User: The target is the PsbP C-terminal domain-containing protein from Winogradskyella flava.

Target sequence: MNKLRTVLATIVLLIIVSCGESETQKTFSNDNYSIDYPGSWDFDDSGKFNTKFLIYSNAEILDGFRENINLTVQNLPVNTTLKQFEEATNQQLSQIPKSKIIKSNIIKRNGKDVFEIVWQGYVTNNDLKFKQHCYLEDNKAHIVTFTAKQDTYEKYEEKASEILNSFTLK

Starting antibody Fv, numbered sequentially along each chain: VH: QVQLQQSGGGSVKPGGSLKLSCSASGFTFNKAFYSWVRQTPEKRLEWVASMYFGATLLYPDTVKGRFTISRDTVKNIVYLQMSSLRSEDTAMYYCVRDLKGLDYWGQGTTVTVSS VL: DVLLTQTPLSLPVSLGEQASISCRSSQSLLQGNENMNIEWYLQKPGQSPKLLIYKTSSRASGVPDRFSGSGSGTDFTLKISRVEAEDLGIYYCFQQGAFTATFGGGTKLEIK

A model of the two together, with the target as the first chain:
Amino acid sequence: MNKLRTVLATIVLLIIVSCGESETQKTFSNDNYSIDYPGSWDFDDSGKFNTKFLIYSNAEILDGFRENINLTVQNLPVNTTLKQFEEATNQQLSQIPKSKIIKSNIIKRNGKDVFEIVWQGYVTNNDLKFKQHCYLEDNKAHIVTFTAKQDTYEKYEEKASEILNSFTLK
Amino acid sequence: QVQLQQSGGGSVKPGGSLKLSCSASGFTFNKAFYSWVRQTPEKRLEWVASMYFGATLLYPDTVKGRFTISRDTVKNIVYLQMSSLRSEDTAMYYCVRDLKGLDYWGQGTTVTVSS
Amino acid sequence: DVLLTQTPLSLPVSLGEQASISCRSSQSLLQGNENMNIEWYLQKPGQSPKLLIYKTSSRASGVPDRFSGSGSGTDFTLKISRVEAEDLGIYYCFQQGAFTATFGGGTKLEIK
């Protein structure tokens, strides 16, 4: 390897590491739930699209789709099971153009059963990919959704999964 | 200081086209969302276009296929391209910033569609 | 599409009185999200509309605390505890769903 550059490369690496590690995590919390997200991402709880919150990626501001995580809460019929919810969800998604279910599972998180689904389709004139965690409790579904373009999903998937995995229904 | 300066209105015959412009300054252009809202002569407000997440374009059925919202991120301009105009499209058109609600409205641009 | 019906269409008041404006949504069934949010706008004569209330009850920056919003489900209300001359104009309610957005027909607040 060219060492020229050992001094310059070392200085650049230190600067890059320092800049990359200056990001802090933030927590949104209320009586019902909490979620952690990177401090460099934007948070909106103004009720836009009837969501409880929206978290937008700190992506290319000039021209990019902003990957996002949101929370919606749905009322469910009394005694709706997680399996029934999974079946209904899969049926709904089959009606979306170019839909493809990548993963559909019941997983455990903090001792609770959670419906996880990863799917993609053509939505609002975009090829999008979604990862959702659905928490059923008290005849409600708390649905945490990561949305990205299909071609950028993998770039954000690890960070988005950390955010989704931090969601706690109290 | 936030500004949304509008231009590009005017009179056209039915079936004609116009492109409205909205120049933004005083805030980070790419962090905001944008809508176009029109006000009819009867003073009704009607939403006609939105741009969210940089790429999500939404329209009511009344203008879908005829109106297109777009932006220029170098010049910080929001556009509304209108085609196949009808007399019912006669209105004052507002460019609107959408952050916590529609929190800043431009001065308005008049569009008149008549024979 | 969600229809928002405002009442009254015209509201004459004396300065210093309380005013109350209603907004009712046509959509009685939830579309998977029960928490419809209403925004309120005031258009003063010769001006563009300005945001007063978002998220049903949150006042926008610089809005006096004599304005309050409330409601849930299909019924929403804007109250002005003591009307001042600067409050005169047309009030609009607004909702934004996932795919469409709708304004109410407006309520003109005017002096008796």

Advisor: All structures and binding outcomes here come from computation, not measurement.

User: Is the variant with light E34Q and light Y54S predicted to bind worse than the starting design, our first reference?

Advisor: Yes, worse. Light E34 in CDR-L1 loses its salt bridge to target K140, and framework residue light Y54 loses its contact with target S46. Neither replacement finds a steady partner. Light K55 gains a salt bridge to target D45, apparently too little to compensate.

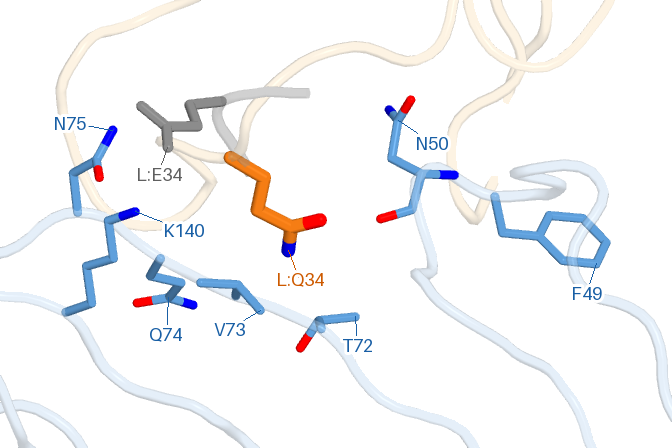
Light E34Q near target K140 and N75, with the old side chain gray, the new one orange and target residues blue. The close-ups each come from a single predicted structure, whose polar contacts are dashed; the text counts only contacts that most of the models share.

User: Would heavy L58N strengthen the predicted grip?

Advisor: No, it stays roughly where it was. This CDR-H2 leucine only grazes target T124, and asparagine only grazes target N125, so there seems little to lose. The reference stays.

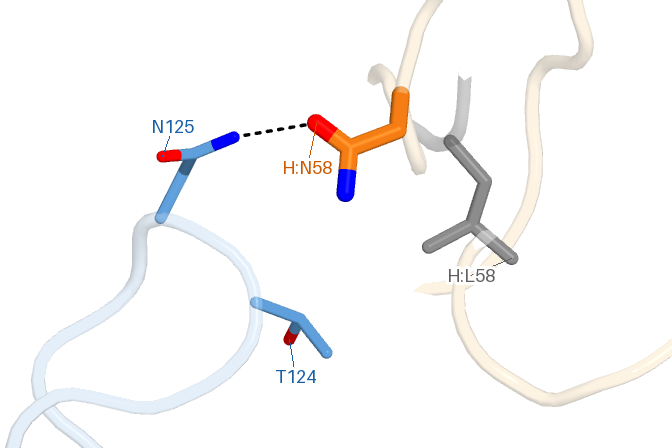
Heavy L58N with target T124 and N125.

User: Does heavy L58F make the modelled binder stickier?

Advisor: No, about equally sticky. The larger ring settles against target T124, but light N37 loses its hydrogen bond to the backbone of target G47, perhaps cancelling the gain. The reference is unchanged.

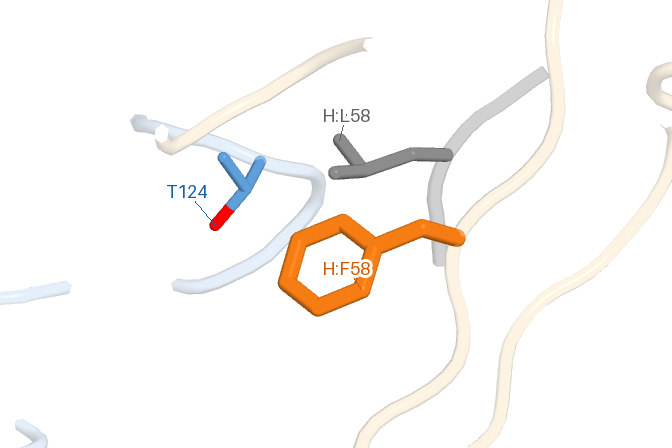
Heavy L58F with target T124.

User: Before I order heavy Y52V, is it expected to hurt binding?

Advisor: No, it is expected to help, and this variant becomes the reference. Valine keeps the tyrosine's contact with target F49, and heavy F33 in CDR-H1 now reaches F49 too. The smaller CDR-H2 side chain may let those rings come together.

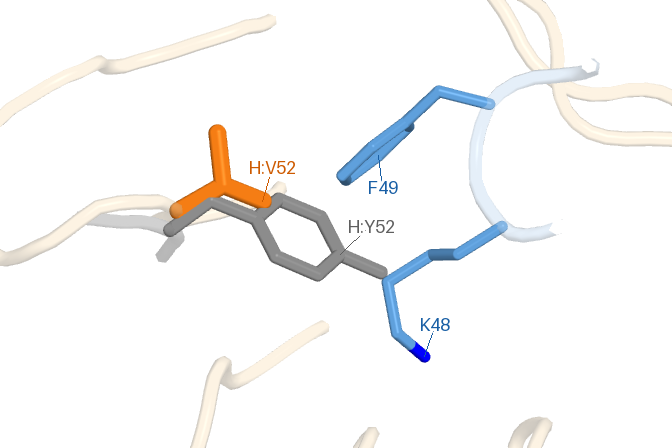
Heavy Y52V with target K48 and F49.

User: Which way does predicted binding move with heavy F53Y plus light G97F?

Advisor: Downward, so neither is kept. Heavy F53 in CDR-H2 nestles among target F49, L54, Y56, F65 and N68, with a backbone hydrogen bond to R66. Tyrosine retains all but the Y56 contact, while light F97 in CDR-L3 leans on target N50. The hydroxyl may suit this largely hydrophobic pocket poorly, but either substitution could be responsible.

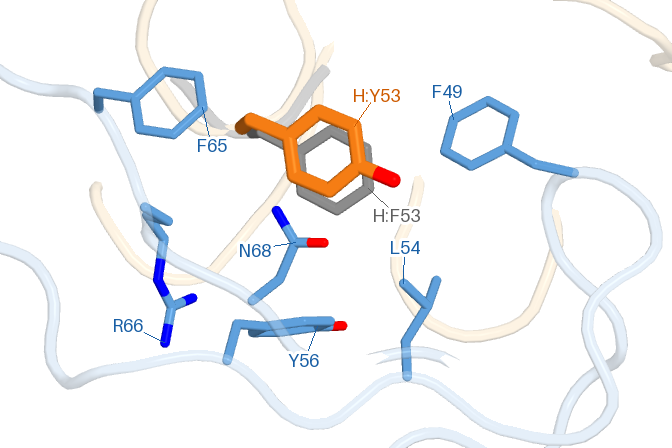
Heavy F53Y with target F49, L54, Y56, F65, R66 and N68.

User: How would you tag the prediction for heavy K100Q: better, worse or tie?

Advisor: Worse, and the reference stands. The CDR-H3 lysine rests against target S46, whereas glutamine merely brushes it and its neighbors. Despite gains elsewhere, light N37 also loses a hydrogen bond to target N50. Lysine's length, or its charge near target D44, may matter.

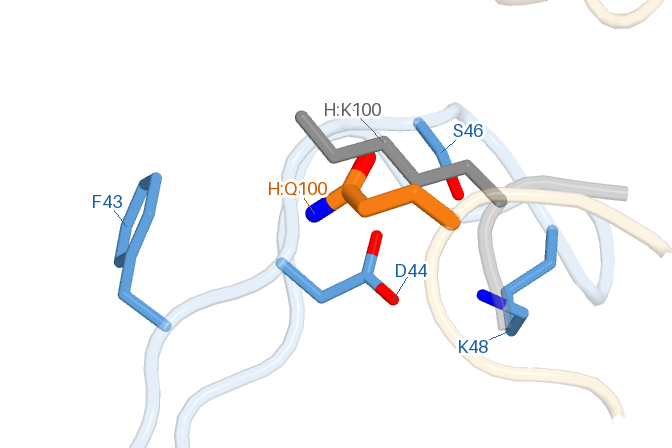
Heavy K100Q with target F43, D44, S46 and K48.

User: Is heavy A55E predicted to bind worse than the reference?

Advisor: No, better, and it is carried forward. Alanine touches target F65 and hydrogen-bonds through its backbone to target N126. Glutamate gives up that bond but keeps F65, adds target G64 and forms a salt bridge with target K149. That charge pairing from CDR-H2 is the likely benefit.

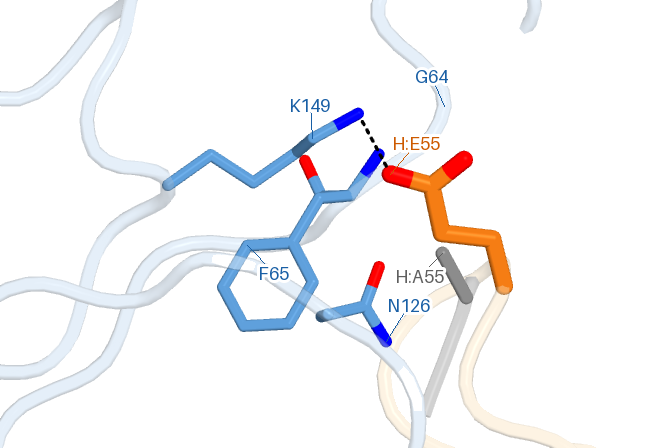
Heavy A55E with target G64, F65, N126 and K149.

User: Would heavy N30R tighten the modelled grip?

Advisor: No, it stays about level, and the substitution is dropped. In the reference this CDR-H1 asparagine skims the target around A59 to I61. Arginine skims target L62 and D63 instead, without forming a salt bridge.

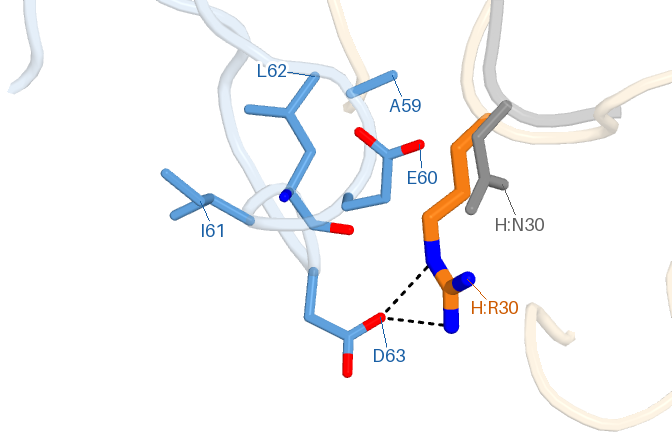
Heavy N30R with target A59, E60, I61, L62 and D63.

User: Should heavy L58Y make the binder stickier?

Advisor: No, the prediction is less sticky, so leucine stays. In this reference leucine already lies against target T124. Tyrosine does too, but heavy T56 loses its own contact there. Crowding is possible, although phenylalanine was tolerated in an earlier background, so size alone is a doubtful explanation.

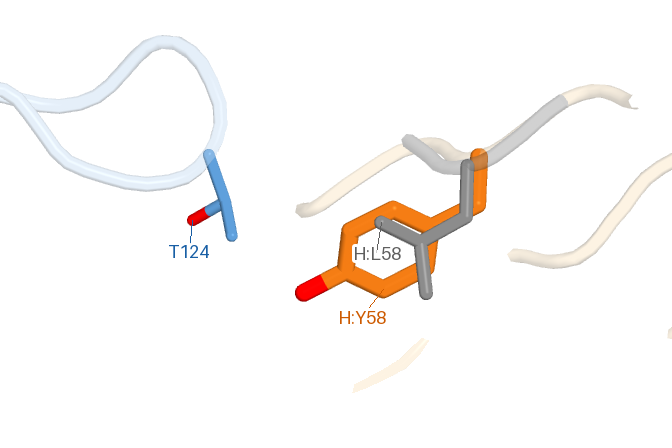
Heavy L58Y with target T124.

User: Before ordering light N35P with light G97E, should I expect binding to suffer?

Advisor: No, predicted binding improves, and both join the reference. Light N35 in CDR-L1 hydrogen-bonds to target N50 and K52, while proline scarcely reaches N50. Light G97 grazes target F49 and N50, and glutamate has no stable partner. These contacts don't explain the gain. Proline might stiffen the loop, but neither substitution is tested alone.

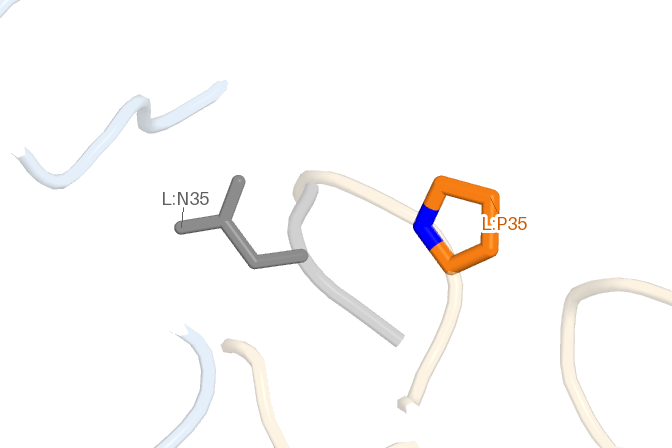
Light N35P, with the old binder overlaid on the new pose and no target residue near enough to draw.

User: In which direction do heavy F33K and heavy T56Q take predicted binding?

Advisor: Steeply downward, and both are discarded. Heavy F33 sits against target K48, F49 and Y56, while heavy T56 in CDR-H2 touches target T124 and hydrogen-bonds to N126. The variant has no reliable pose, so its contacts are unknown. Putting lysine beside target K48 in place of a ring is plausibly costly, though the glutamine may contribute.

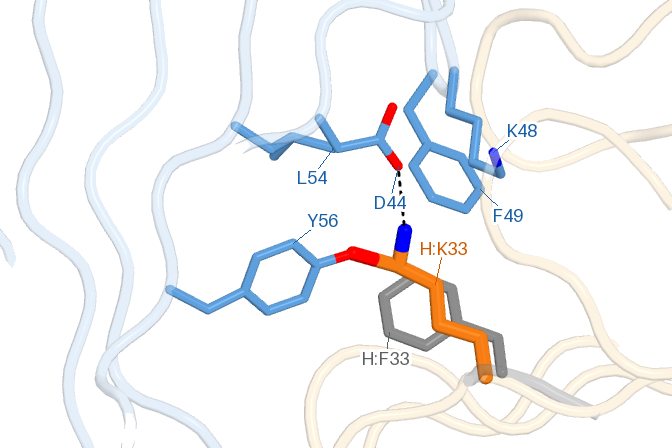
Heavy F33K with target D44, K48, F49, L54 and Y56.

User: Is heavy F53W with heavy G54Y modelled as better, worse or a tie?

Advisor: Far worse, so the reference holds. Tryptophan keeps only target F49 from the pocket contacts and loses the backbone bond to target R66. Heavy G54 hardly meets the target, whereas tyrosine presses on target D63, G64 and F65, and heavy E55 loses F65. Together they probably overfill this part of the interface.

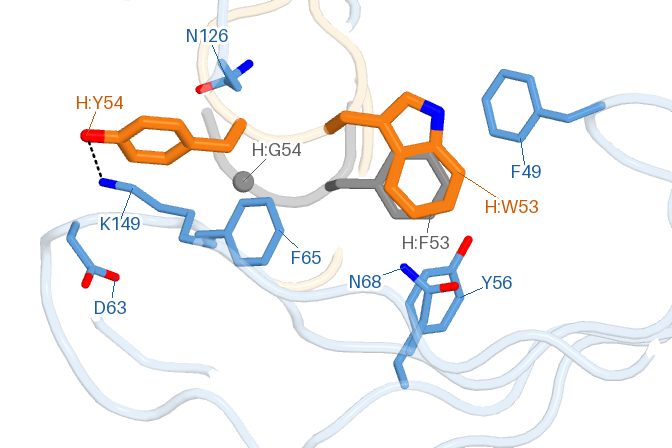
Heavy F53W and G54Y with target F49, Y56, D63, F65 and N68.

User: Is heavy M53 on its own, the F53M substitution, predicted to be worse than the reference?

Advisor: Yes, and phenylalanine stays. Methionine keeps the same pocket partners and backbone bond, but heavy E55 loses target F65 and K149, and heavy T56 loses target T124. Phenylalanine's particular shape may position the rest of CDR-H2.

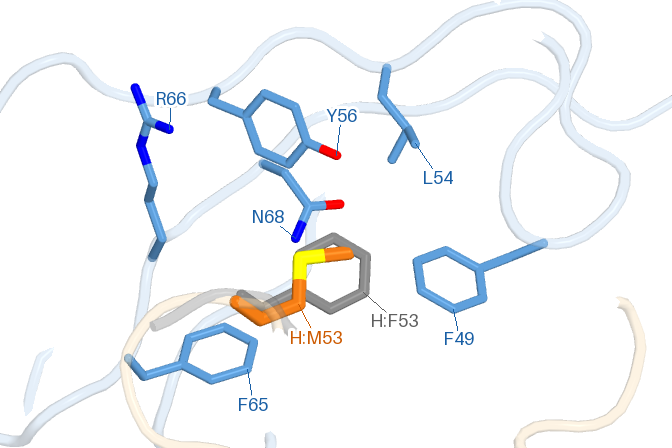
Heavy F53M with target F49, L54, Y56, F65, R66 and N68.

User: Would heavy T56I with light F99L strengthen the computed grip?

Advisor: Yes, and this becomes the reference. Isoleucine trades threonine's hydrogen bond to target N126 for hydrophobic contact with target F65, while retaining T124. Light position 99 in CDR-L3 touches target T124 both before and after. The F65 contact is an appealing explanation, but the credit belongs to the pair.

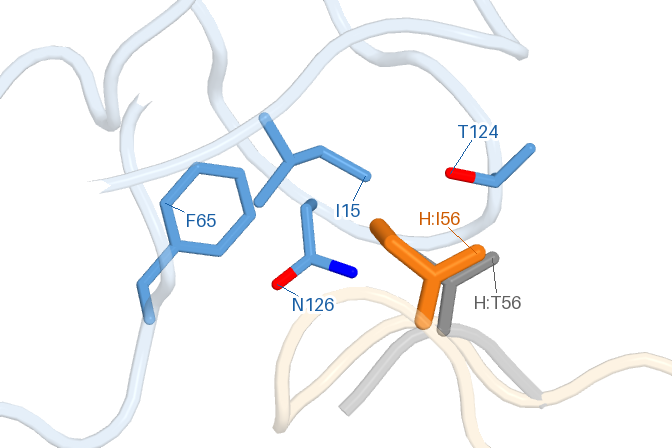
Heavy T56I with target I15, F65, T124 and N126.

User: Do heavy I56F and light Q96L make the modelled binder stickier?

Advisor: No, less sticky, and neither is adopted. Phenylalanine adds target N126 and L128 to isoleucine's partners, and leucine in CDR-L3 keeps glutamine's contact with target F49. However, framework residue heavy R71 loses its hydrogen bond to the backbone of target G64. Wider contact need not mean a better fit.

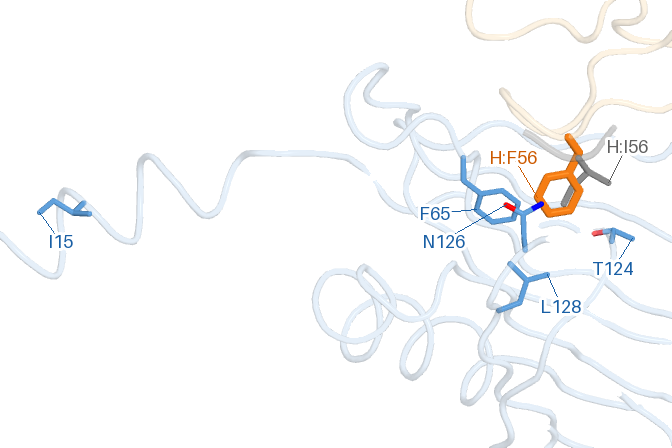
Heavy I56F with target F65, T124, N126 and L128.

User: Before I order heavy G54A with light N37K, are they expected to hurt binding?

Advisor: Yes, predicted binding suffers badly, and the reference stays. Alanine, like glycine, only grazes target G64. Light N37 in CDR-L1 hydrogen-bonds to the backbone of target G47, whereas lysine bonds to that of D45. The pose shifts: heavy F53 leaves target F49, and heavy K31 loses its packing against target D42 and approaches the like-charged target R66. Either substitution could drive the shift.

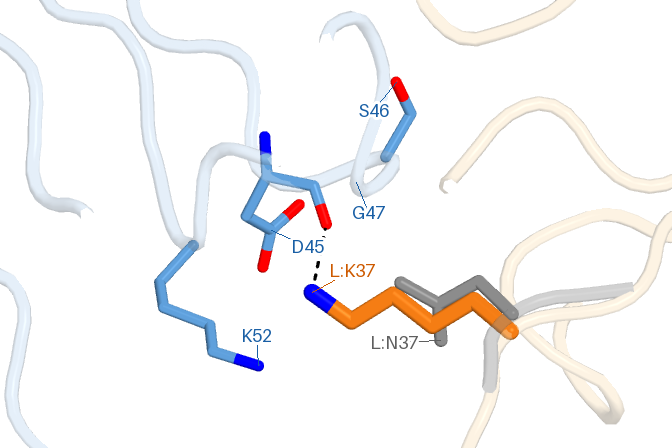
Light N37K with target D45, S46, G47 and K52, the old binder overlaid on the new pose.

User: Which design comes out best overall?

Advisor: The one combining heavy Y52V, A55E and T56I with light N35P, G97E and F99L. It is predicted to bind far better than the start, with a confidently modelled interface.

Final sequences: VH: QVQLQQSGGGSVKPGGSLKLSCSASGFTFNKAFYSWVRQTPEKRLEWVASMVFGEILLYPDTVKGRFTISRDTVKNIVYLQMSSLRSEDTAMYYCVRDLKGLDYWGQGTTVTVSS VL: DVLLTQTPLSLPVSLGEQASISCRSSQSLLQGNEPMNIEWYLQKPGQSPKLLIYKTSSRASGVPDRFSGSGSGTDFTLKISRVEAEDLGIYYCFQQEALTATFGGGTKLEIK

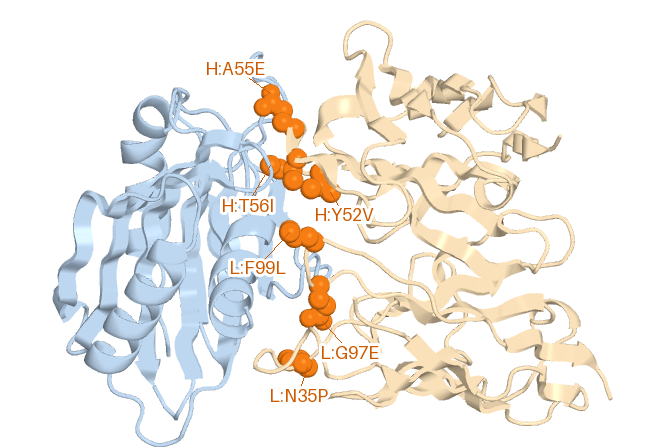
The whole final complex, target pale blue and binder pale orange, with side chains that differ from the start as orange spheres.

User: What does this target want from a binder?

Advisor: The predictions favor well-fitted hydrophobic side chains around target F49, Y56 and F65: phenylalanine at heavy 33 and 53, compact valine at heavy 52 and, on paired evidence, isoleucine at heavy 56.

They also favor complementary charges. Heavy E55 pairs with target K149, heavy D98 with target K48, and heavy K31 with target D42, though only the first is tested directly. Along the target loop from D45 to G47, the best design keeps heavy K100 and light Y54 for packing, and light N37 and K55 for hydrogen bonds to the target backbone.

Heavy 30 and 58 offer no predicted gain among the substitutions tried. The predictions argue against methionine at heavy 53, tyrosine at heavy 58 and glutamine at heavy 100. From paired substitutions, and so less certainly, they also discourage enlarging heavy F53 or G54, placing an aromatic ring at heavy 56, and putting lysine at heavy 33 or light 37.